# Side-chain replacements in a minibinder against CutR

The target is the transcriptional regulatory protein CutR from Streptomyces lividans.

Target sequence: MRVLVVEDEQLLADAVATGLRREAMAVDVVYDGAAALERIGVNDYDVVVLDRDLPLVHGDDVCRKIVELGMPTRVLMLTASGDVSDRVEGLEIGADDYLPKPFAFSELIARVRALGRRTSVPLPPVLERAGIKLDPNRREVFRDGKEVQLAPKEFAVLEVLMRSEGAVVSAEQLLEKAWDENTDPFTNVVRVTVMTLRRKLGEPPVIVTVPGSGYRI

Starting binder: GYTLEQHYERVEDYIIERYREDPNVAFAPILKEDYVRVTIYRRVGGREYEDAIFLVYPDGRVEAEKIASEDARRLLEEIREVAR

Predicted starting complex, target first:
């Protein structure tokens, strides 16, 4: 389980992080909302322990950003008191749970574990083939160590091909797995997408067409 | 350009039909700024090699960068007619 602790009181932040690490969690610590937004943009966290009253970027704004981005990350909001109105406002913002200060550390751990169970799905592995490295969780692609920027459909096609491990994937299978039923399936959309993907991946070609059968990597 | 894509689409359709029944042939086009570079692969004895490399231009002209077999030479002449 990977946790981000966001708390401007450094002694408290460090104490929380130490305790969560003792419970075998991977923990990053930041001390303000701006740093929190930066870390959330780079890393995938299962749970964010988020102080509401942060300097510069308020905890409410961090929480709203997580919700707006549609992230699977769960938010445990730390509040200055057990005031019912603070809890209601946080739930309206989209926080998953609340913990008023002062809190028992055992209660913090229990709430973090409860939220983490909802997101404790094993991460799919990084895929590697033909000099291509594809990370499904970070949605990053590298060829021979250089990052390649792909559009969502190009990424989806590449992922299907890489998961097929050299097996030929038909155009129909690509439509089913990377497009939805609302796309006109009898146009050149697969061919055009594969052409753009090939251009971006560069030479030598790693995606080949098997005549009459489909595509492989 | 759309004209280049139209010329290449006819070439690709021809390659697909020509090799539809040949499990030892594969190919990969790469779009460049002003042409499509098409690599033809052939498997012989369990090994795959580059049998040909063709360049398809917007005016329908086709050039060969590499020809490694008699079949590839015949293919070049055939796709030159198709690309026109």
């Amino acid at each position: 389980m990977r946790v981000l602790v966001v708390e401007d009181e450094q002694l408290l932040a460090d104490a929380v992080a130490t305790g969560l690490r003792r419970e075998a969690m991977a923990v990053d610590v930041v001390y303000d909302g701006a740093a929190a937004l930066e870390r959330i943009g780079v890393n995938d966290y299962d749970v964010v322990v988020l102080d509401r009253d942060l300097p510069l970027v308020h905890g409410d704004d961090v929480c709203r950003k997580i919700v707006e981005l549609g992230m699977p990350t769960r938010v445990l909001m730390l509040t200055a008191s057990g005031d019912v109105s603070d809890r209601v406002e946080g739930l309206e913002i989209g926080a998953d749970d609340y913990l008023p200060k002062p809190f028992a550390f055992s209660e913090l751990i229990a709430r973090v574990r409860a939220l983490g169970r909802r997101t404790s799905v094993p991460l799919p592995p990084v895929l590697e083939r033909a000099g291509i490295k594809l990370d499904p969780n970070r949605r990053e692609v590298f060829r021979d160590g250089k990052e390649v920027q792909l559009a969502p459909k190009e990424f989806a096609v590449l992922e299907v091909l890489m998961r097929s491990e050299g097996a030929v994937v038909s155009a129909e299978q690509l439509l089913e797995k990377a497009w939805d039923e609302n796309t006109d399936p009898f146009t050149n959309v697969v061919r055009v997408t594969v052409m753009t993907l090939r251009r971006k991946l560069g030479e030598p070609p790693v995606i080949v067409t098997v005549p009459g059968s489909g595509y492989r990597i | 350009g759309y004209t280049l894509e139209q010329h290449y689409e006819r070439v690709e359709d021809y390659i697909i039909e020509r090799y539809r029944e040949d499990p030892n042939v594969a190919f990969a086009p790469i779009l460049k700024e002003d042409y499509v570079r098409v690599t033809i692969y052939r498997r012989v004895g369990g090994r795959e090699y580059e049998d040909a490399i063709f360049l398809v231009y917007p005016d329908g002209r086709v050039e060969a960068e590499k020809i490694a077999s008699e079949d590839a030479r015949r293919l070049l002449e055939e796709i030159r007619e198709v690309a026109r």

All structures here are predicted, and every binding outcome is computed from them rather than measured.

## 1. V25F

Binder V25, in the first strand, grazes target V210 and P211. Its replacement by phenylalanine is predicted to be neutral, so the starting design remains the baseline. The ring rests against P211, apparently adding little.

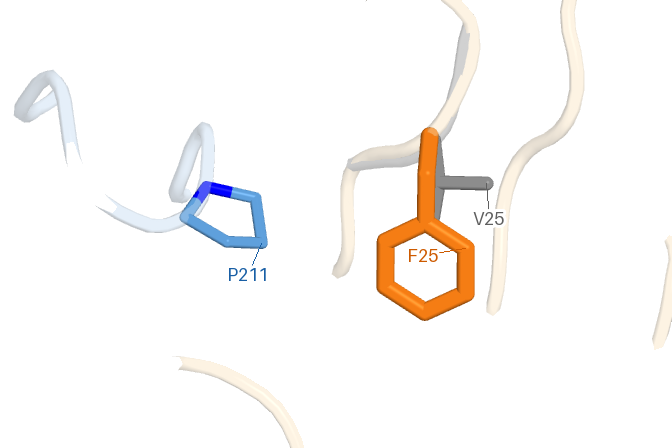
V25F beside target P211, with the old side chain in gray, the new in orange and the target in blue. The close-ups each come from a single predicted structure, whose polar contacts are dashed; the discussion ignores those that don't recur across predictions.

## 2. P58K and I79L

Neither binder P58, in a loop, nor I79, in the second helix, makes lasting contact with CutR. Predicted binding is far weaker with both replaced. The binder docks differently, although neither new residue engages the target, and the contacts do not explain why.

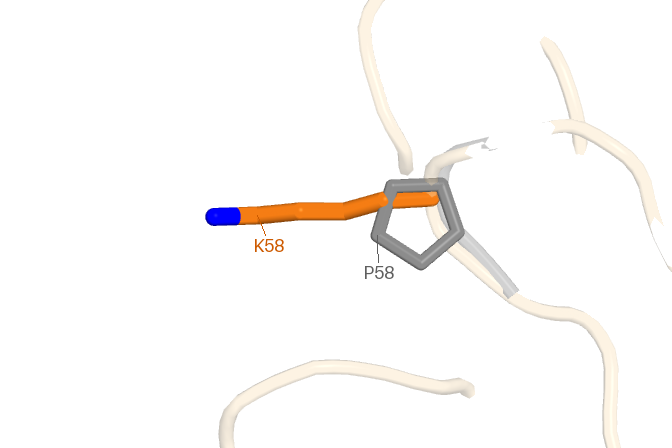
P58K, with the old binder overlaid on the new pose and no target residue nearby.

## 3. E12R, A26S, A28F and Y41W

Binder E12 forms a salt bridge with target R191, while A26, A28 and Y41 cover target V208, with A28 also meeting P205. The variant scores far below the baseline and cannot be placed reliably. Charge repulsion at R191 or crowding near V208 could be responsible.

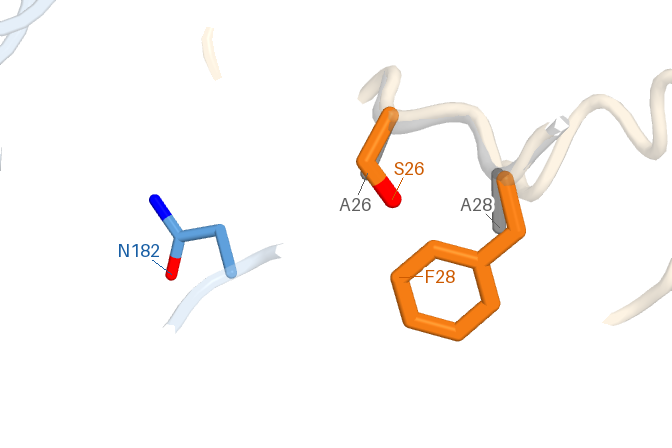
A28F and A26S with target N182, the old binder overlaid on the new pose.

## 4. P58K and A68L

Both binder positions lie in loops without steady target contacts. The pair is predicted to be neutral and is not retained. The new side chains also stay off CutR, while binder E9 loses its links to target N188 and R191, suggesting that these are dispensable.

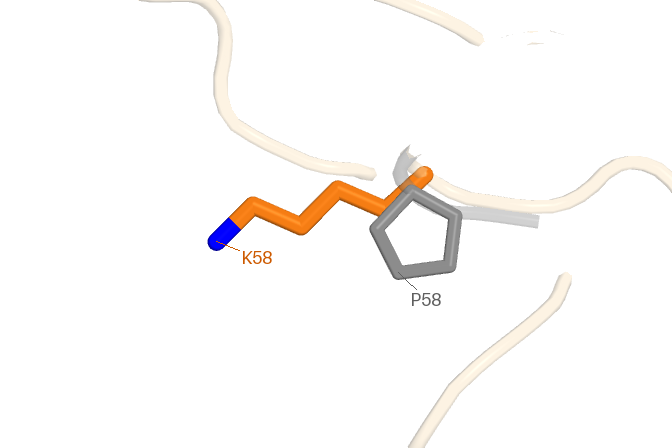
P58K, with no target residue close enough to draw.

## 5. I16M, A28Q, R37H and E48W

Binder I16 brushes target R191, P211 and G212, and A28 sits against P205 and V208. Binder R37 and E48 pair with target E203 and R216, respectively. The modelled interaction gets much weaker, with no dependable binding arrangement. Removing both charge pairs and forcing glutamine against a nonpolar patch are plausible causes.

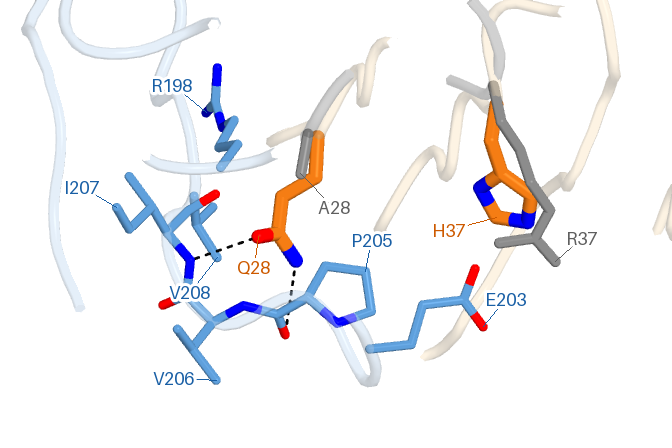
A28Q and R37H near target R198, E203, P205 and V208.

## 6. I16Y and T39L

Binder I16, in the first helix, only skims target R191, P211 and G212, and T39 scarcely reaches target P205. This variant is predicted to bind more tightly and becomes the baseline.

Y16 lies against target T209, P211 and G212 and hydrogen-bonds to the backbone of G212 and S213, while L39 settles on P205. Tyrosine seems suited to this turn, offering a ring for the proline and a hydroxyl for the backbone. Binder Y8 and E12 also gain polar links to target R198, and neither replacement can be credited alone.

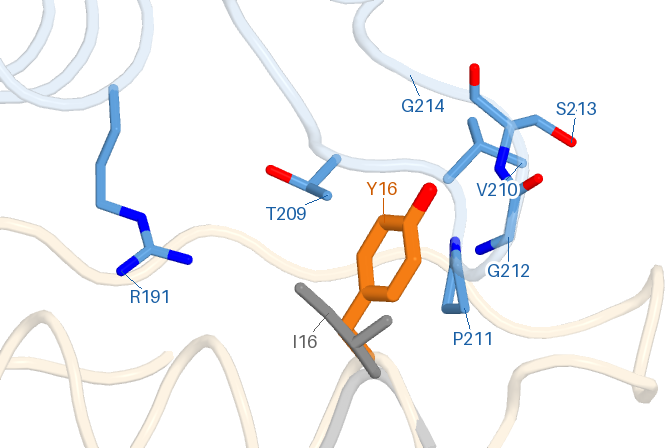
I16Y beside target R191 and T209 through G214.

## 7. L39T and P58K

Binder L39 rests on target P205, whereas P58 is off the interface. Predicted binding is essentially unchanged, and the baseline stands. T39 largely gives up P205 and K58 finds no partner, which suggests that tyrosine supplies most of the preceding gain.

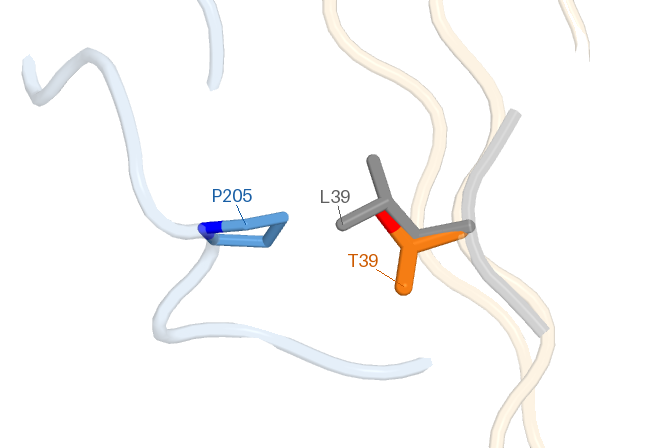
L39T next to target P205.

## 8. I79L

Binder I79 has no lasting contact with CutR. Its replacement scores level with the baseline and is not kept. L79 likewise stays off the target, consistent with a mild exchange of similar hydrophobic residues.

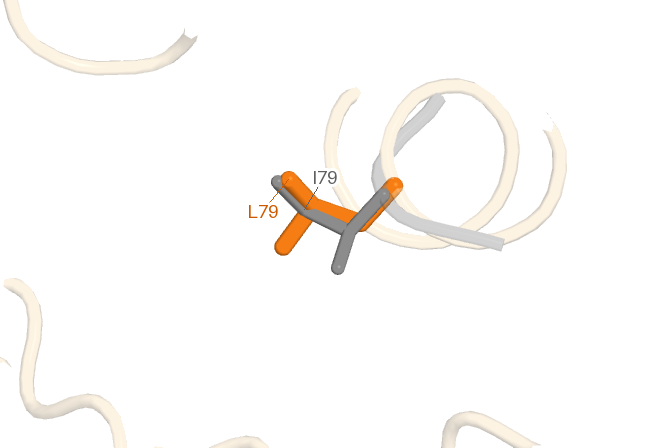
I79L, with no target residue in range.

## 9. Y16I, E21R, P58K and A68L

Of these binder residues only Y16 engages CutR, at T209 and the P211–S213 turn. The combination is predicted to be neutral and is not adopted. I16 keeps only the P211 contact, while binder E9 regains target N188 and R191. The tyrosine's hydrogen bonds appear expendable in this setting.

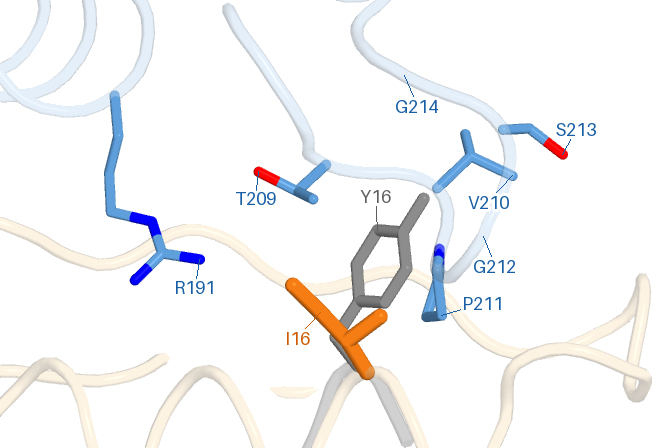
Y16I near target R191, T209, P211, G212 and S213.

## 10. Y16I, A28I, P29W and Y41W

Binder Y16 holds the target turn, A28 meets target P205, P29 grazes R198 and Y41 covers V208. Predicted binding is far weaker, and the binder's placement becomes uncertain. Since variant 9 tolerates Y16I, the bulkier strand residues are the likelier cause, perhaps by preventing close approach.

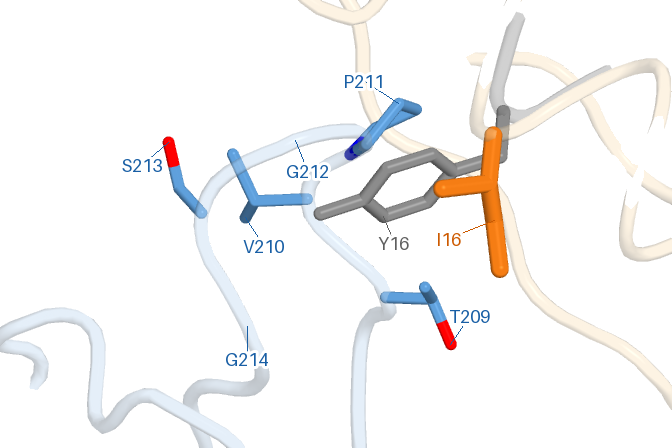
Y16I with target T209 through G214.

## 11. Y16I and A68L

Binder Y16 packs and hydrogen-bonds at the target turn, while A68 has no steady partner. The pair is predicted to be deleterious. I16 retains P211 but cannot make the side-chain hydrogen bonds, a plausible cost. Variant 9, however, loses the same bonds without penalty when E21R and P58K are present, a difference the contacts leave unexplained.

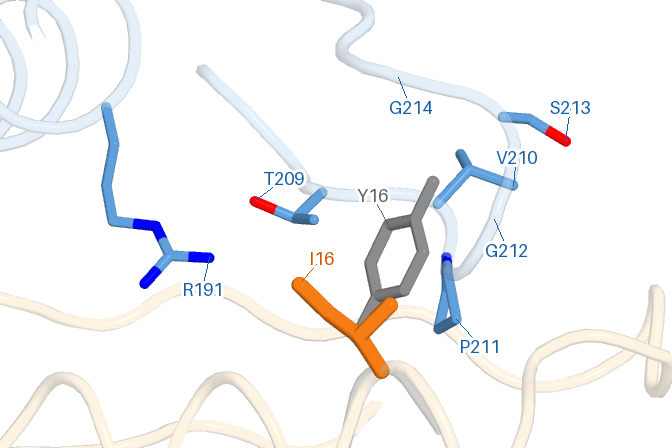
Y16I facing target R191, P211, G212 and S213.

## 12. E21R, L39T, P58K and A68L

Binder L39 touches target P205, and the other positions occupy loops off the interface. The modelled interaction gets slightly stronger, and all four replacements enter the baseline, restoring the original T39. Contact with P205 loosens, binder E9 recovers target N188 and R191, and binder P29 meets target R198 as Y8 and E12 lose their bonds to it. No single replacement clearly accounts for the small gain.

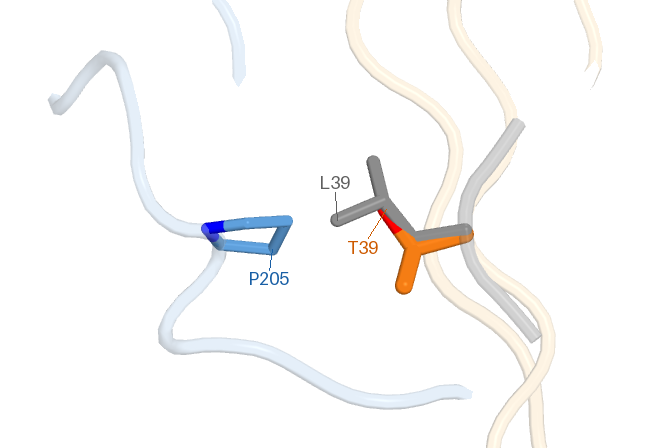
L39T alongside target P205.

## 13. E12W and Y16T

Binder E12 pairs with target R191, and Y16 bonds to the target turn. The variant scores about the same as the baseline, which is retained. W12 spreads over target R191 and T209, while T16 touches P211. The large indole may make up through packing for the lost polar contacts.

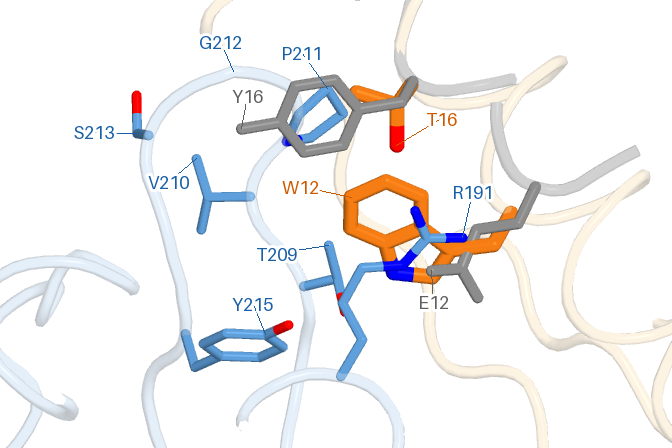
Y16T and E12W near target R191, T209, P211 and Y215.

## 14. I79L

Binder I79 still lies off the interface. Here its replacement is predicted to be slightly beneficial and joins the baseline. L79 makes no steady target contact, but binder E5 gains target M195, Y8 bonds to R198, and E9 trades its salt bridge with R191 for a backbone hydrogen bond. Given variants 2 and 8, any benefit is probably indirect and dependent on the surrounding sequence.

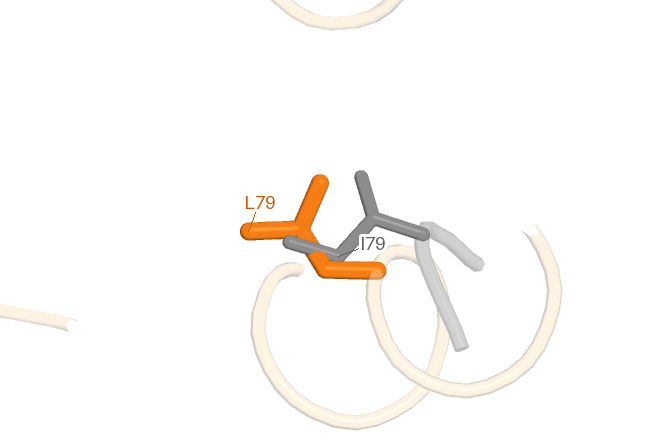
I79L, with no target residue near enough to show.

## 15. I30S

Binder I30, in the first strand, lies against target R198, E203 and P205. Predicted binding holds steady with serine, and the baseline is unchanged. S30 hydrogen-bonds to E203, which may offset the lost packing at this partly charged site.

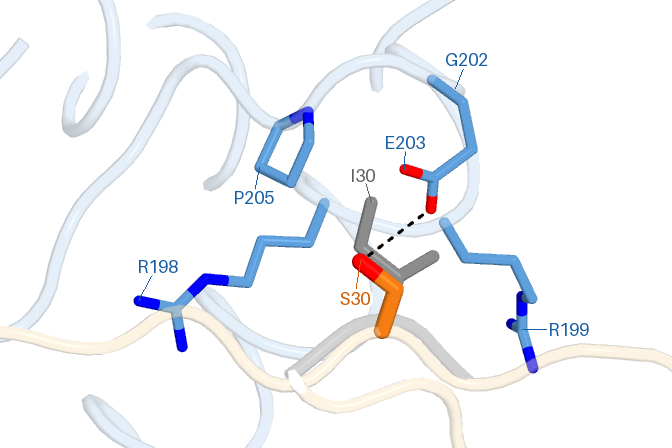
I30S among target R198, R199, G202, E203 and P205.

## 16. K32T

Binder K32 reaches from a loop to form a salt bridge with target E203. The replacement is predicted to be neutral and is not carried forward. T32 hardly reaches the target, but binder E33 now pairs with target R199, possibly compensating.

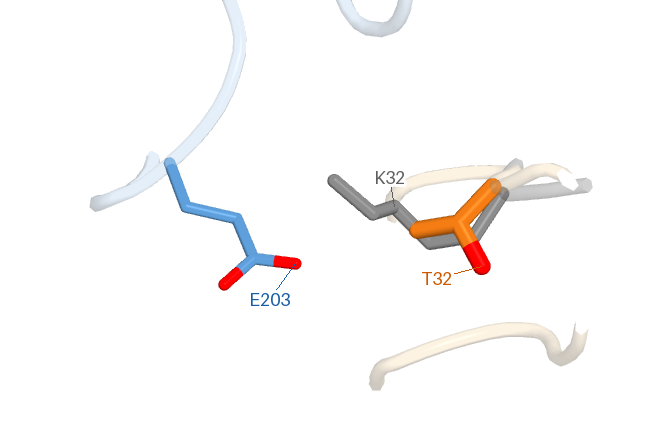
K32T beside target E203.

## 17. Y16E

Binder Y16 covers target T209, P211 and G212 and bonds to the backbone of G212 and S213. The modelled interaction is about as strong with glutamate, and tyrosine stays. E16 preserves the P211 packing and the G212 hydrogen bond, so a ring does not seem essential.

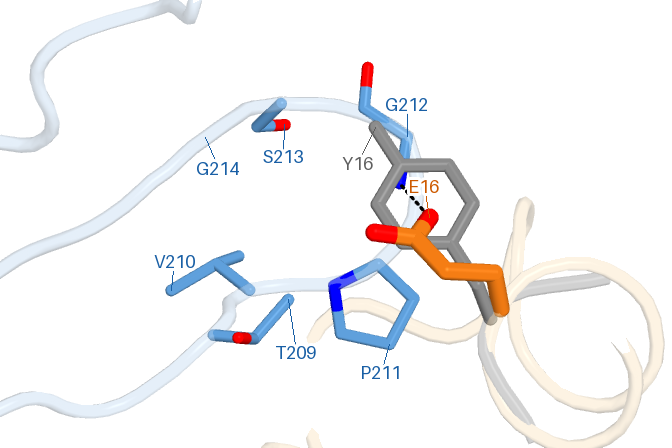
Y16E at target T209 through G214.

## 18. Y8E, Y16V, F27S and E48G

Binder Y8 contacts target M195 and R198, Y16 holds the turn, and E48 pairs with target R216. Binder F27 lies on target T209 and P211 and bonds backbone to backbone with T209. The variant is predicted to bind far more weakly, and no trustworthy arrangement emerges. Stripping the aromatic side chains and a salt bridge together probably removes too much of the interface.

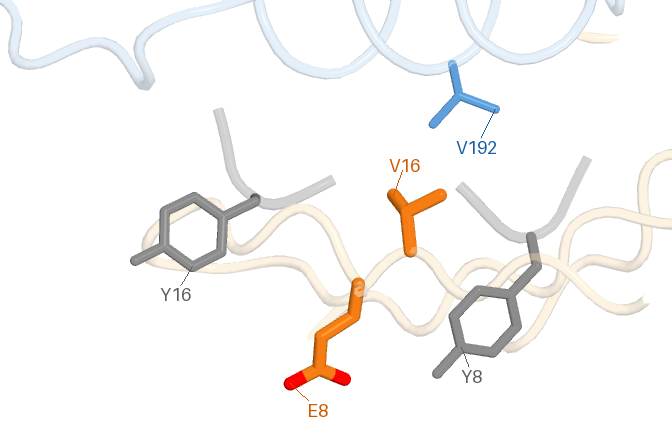
Y16V and Y8E with target V192, the old binder overlaid on the new pose.

## 19. Y8W, E9D, K32R and E48Q

Binder Y8 touches target M195 and bonds to R198, while E9, K32 and E48 engage target R191, E203 and R216, respectively. The variant scores below the baseline. D9 and R32 form salt bridges with the same partners, but W8 keeps only M195, and Q48 reduces a charge pair to a hydrogen bond. Binder E12 and I30 also release target R198, so poorer engagement of R198 and R216 may explain the decline.

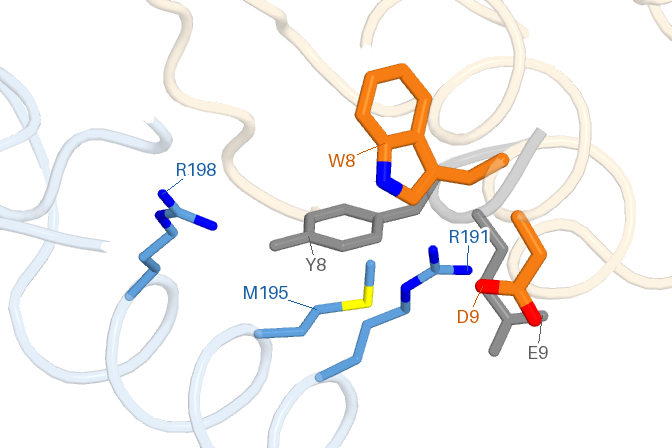
Y8W and E9D near target R191, M195 and R198.

## The final design and what the predictions favor

The best design is variant 14, which carries I16Y, E21R, P58K, A68L and I79L and is predicted to bind far more tightly than the starting binder.

Final binder: GYTLEQHYERVEDYIYERYRRDPNVAFAPILKEDYVRVTIYRRVGGREYEDAIFLVYKDGRVEAEKILSEDARRLLEELREVAR

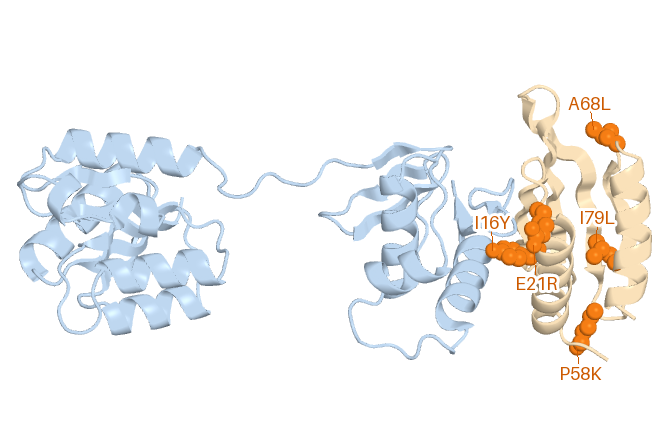
The final complex, with the target pale blue, the binder pale orange and side chains that differ from the start as orange spheres.

The predictions favor a binder that presents its first helix and neighboring strands to CutR. On the helix, Y8 covers target M195 and bonds to R198, while acidic E12 and D13 meet target R191. Position 16 appears well served by a side chain that both touches target P211 and hydrogen-bonds to the adjacent backbone. Tyrosine does this, glutamate scores similarly, and the cost of isoleucine depends on context.

On the strands, binder F27 pairs its backbone with target T209, small A28 fits against P205, and Y41 covers V208. Basic R37 and acidic E48 complement target E203 and R216. Binder positions 30 and 32 each accept a smaller polar residue.

The predictions disfavor combinations that enlarge binder A28, strip several aromatic contacts or remove the charge of E48, although none of these changes is tested alone. Replacements away from the interface need checking in each new sequence, since P58K and I79L are predicted to be strongly deleterious together in the starting binder, yet both belong to the final one.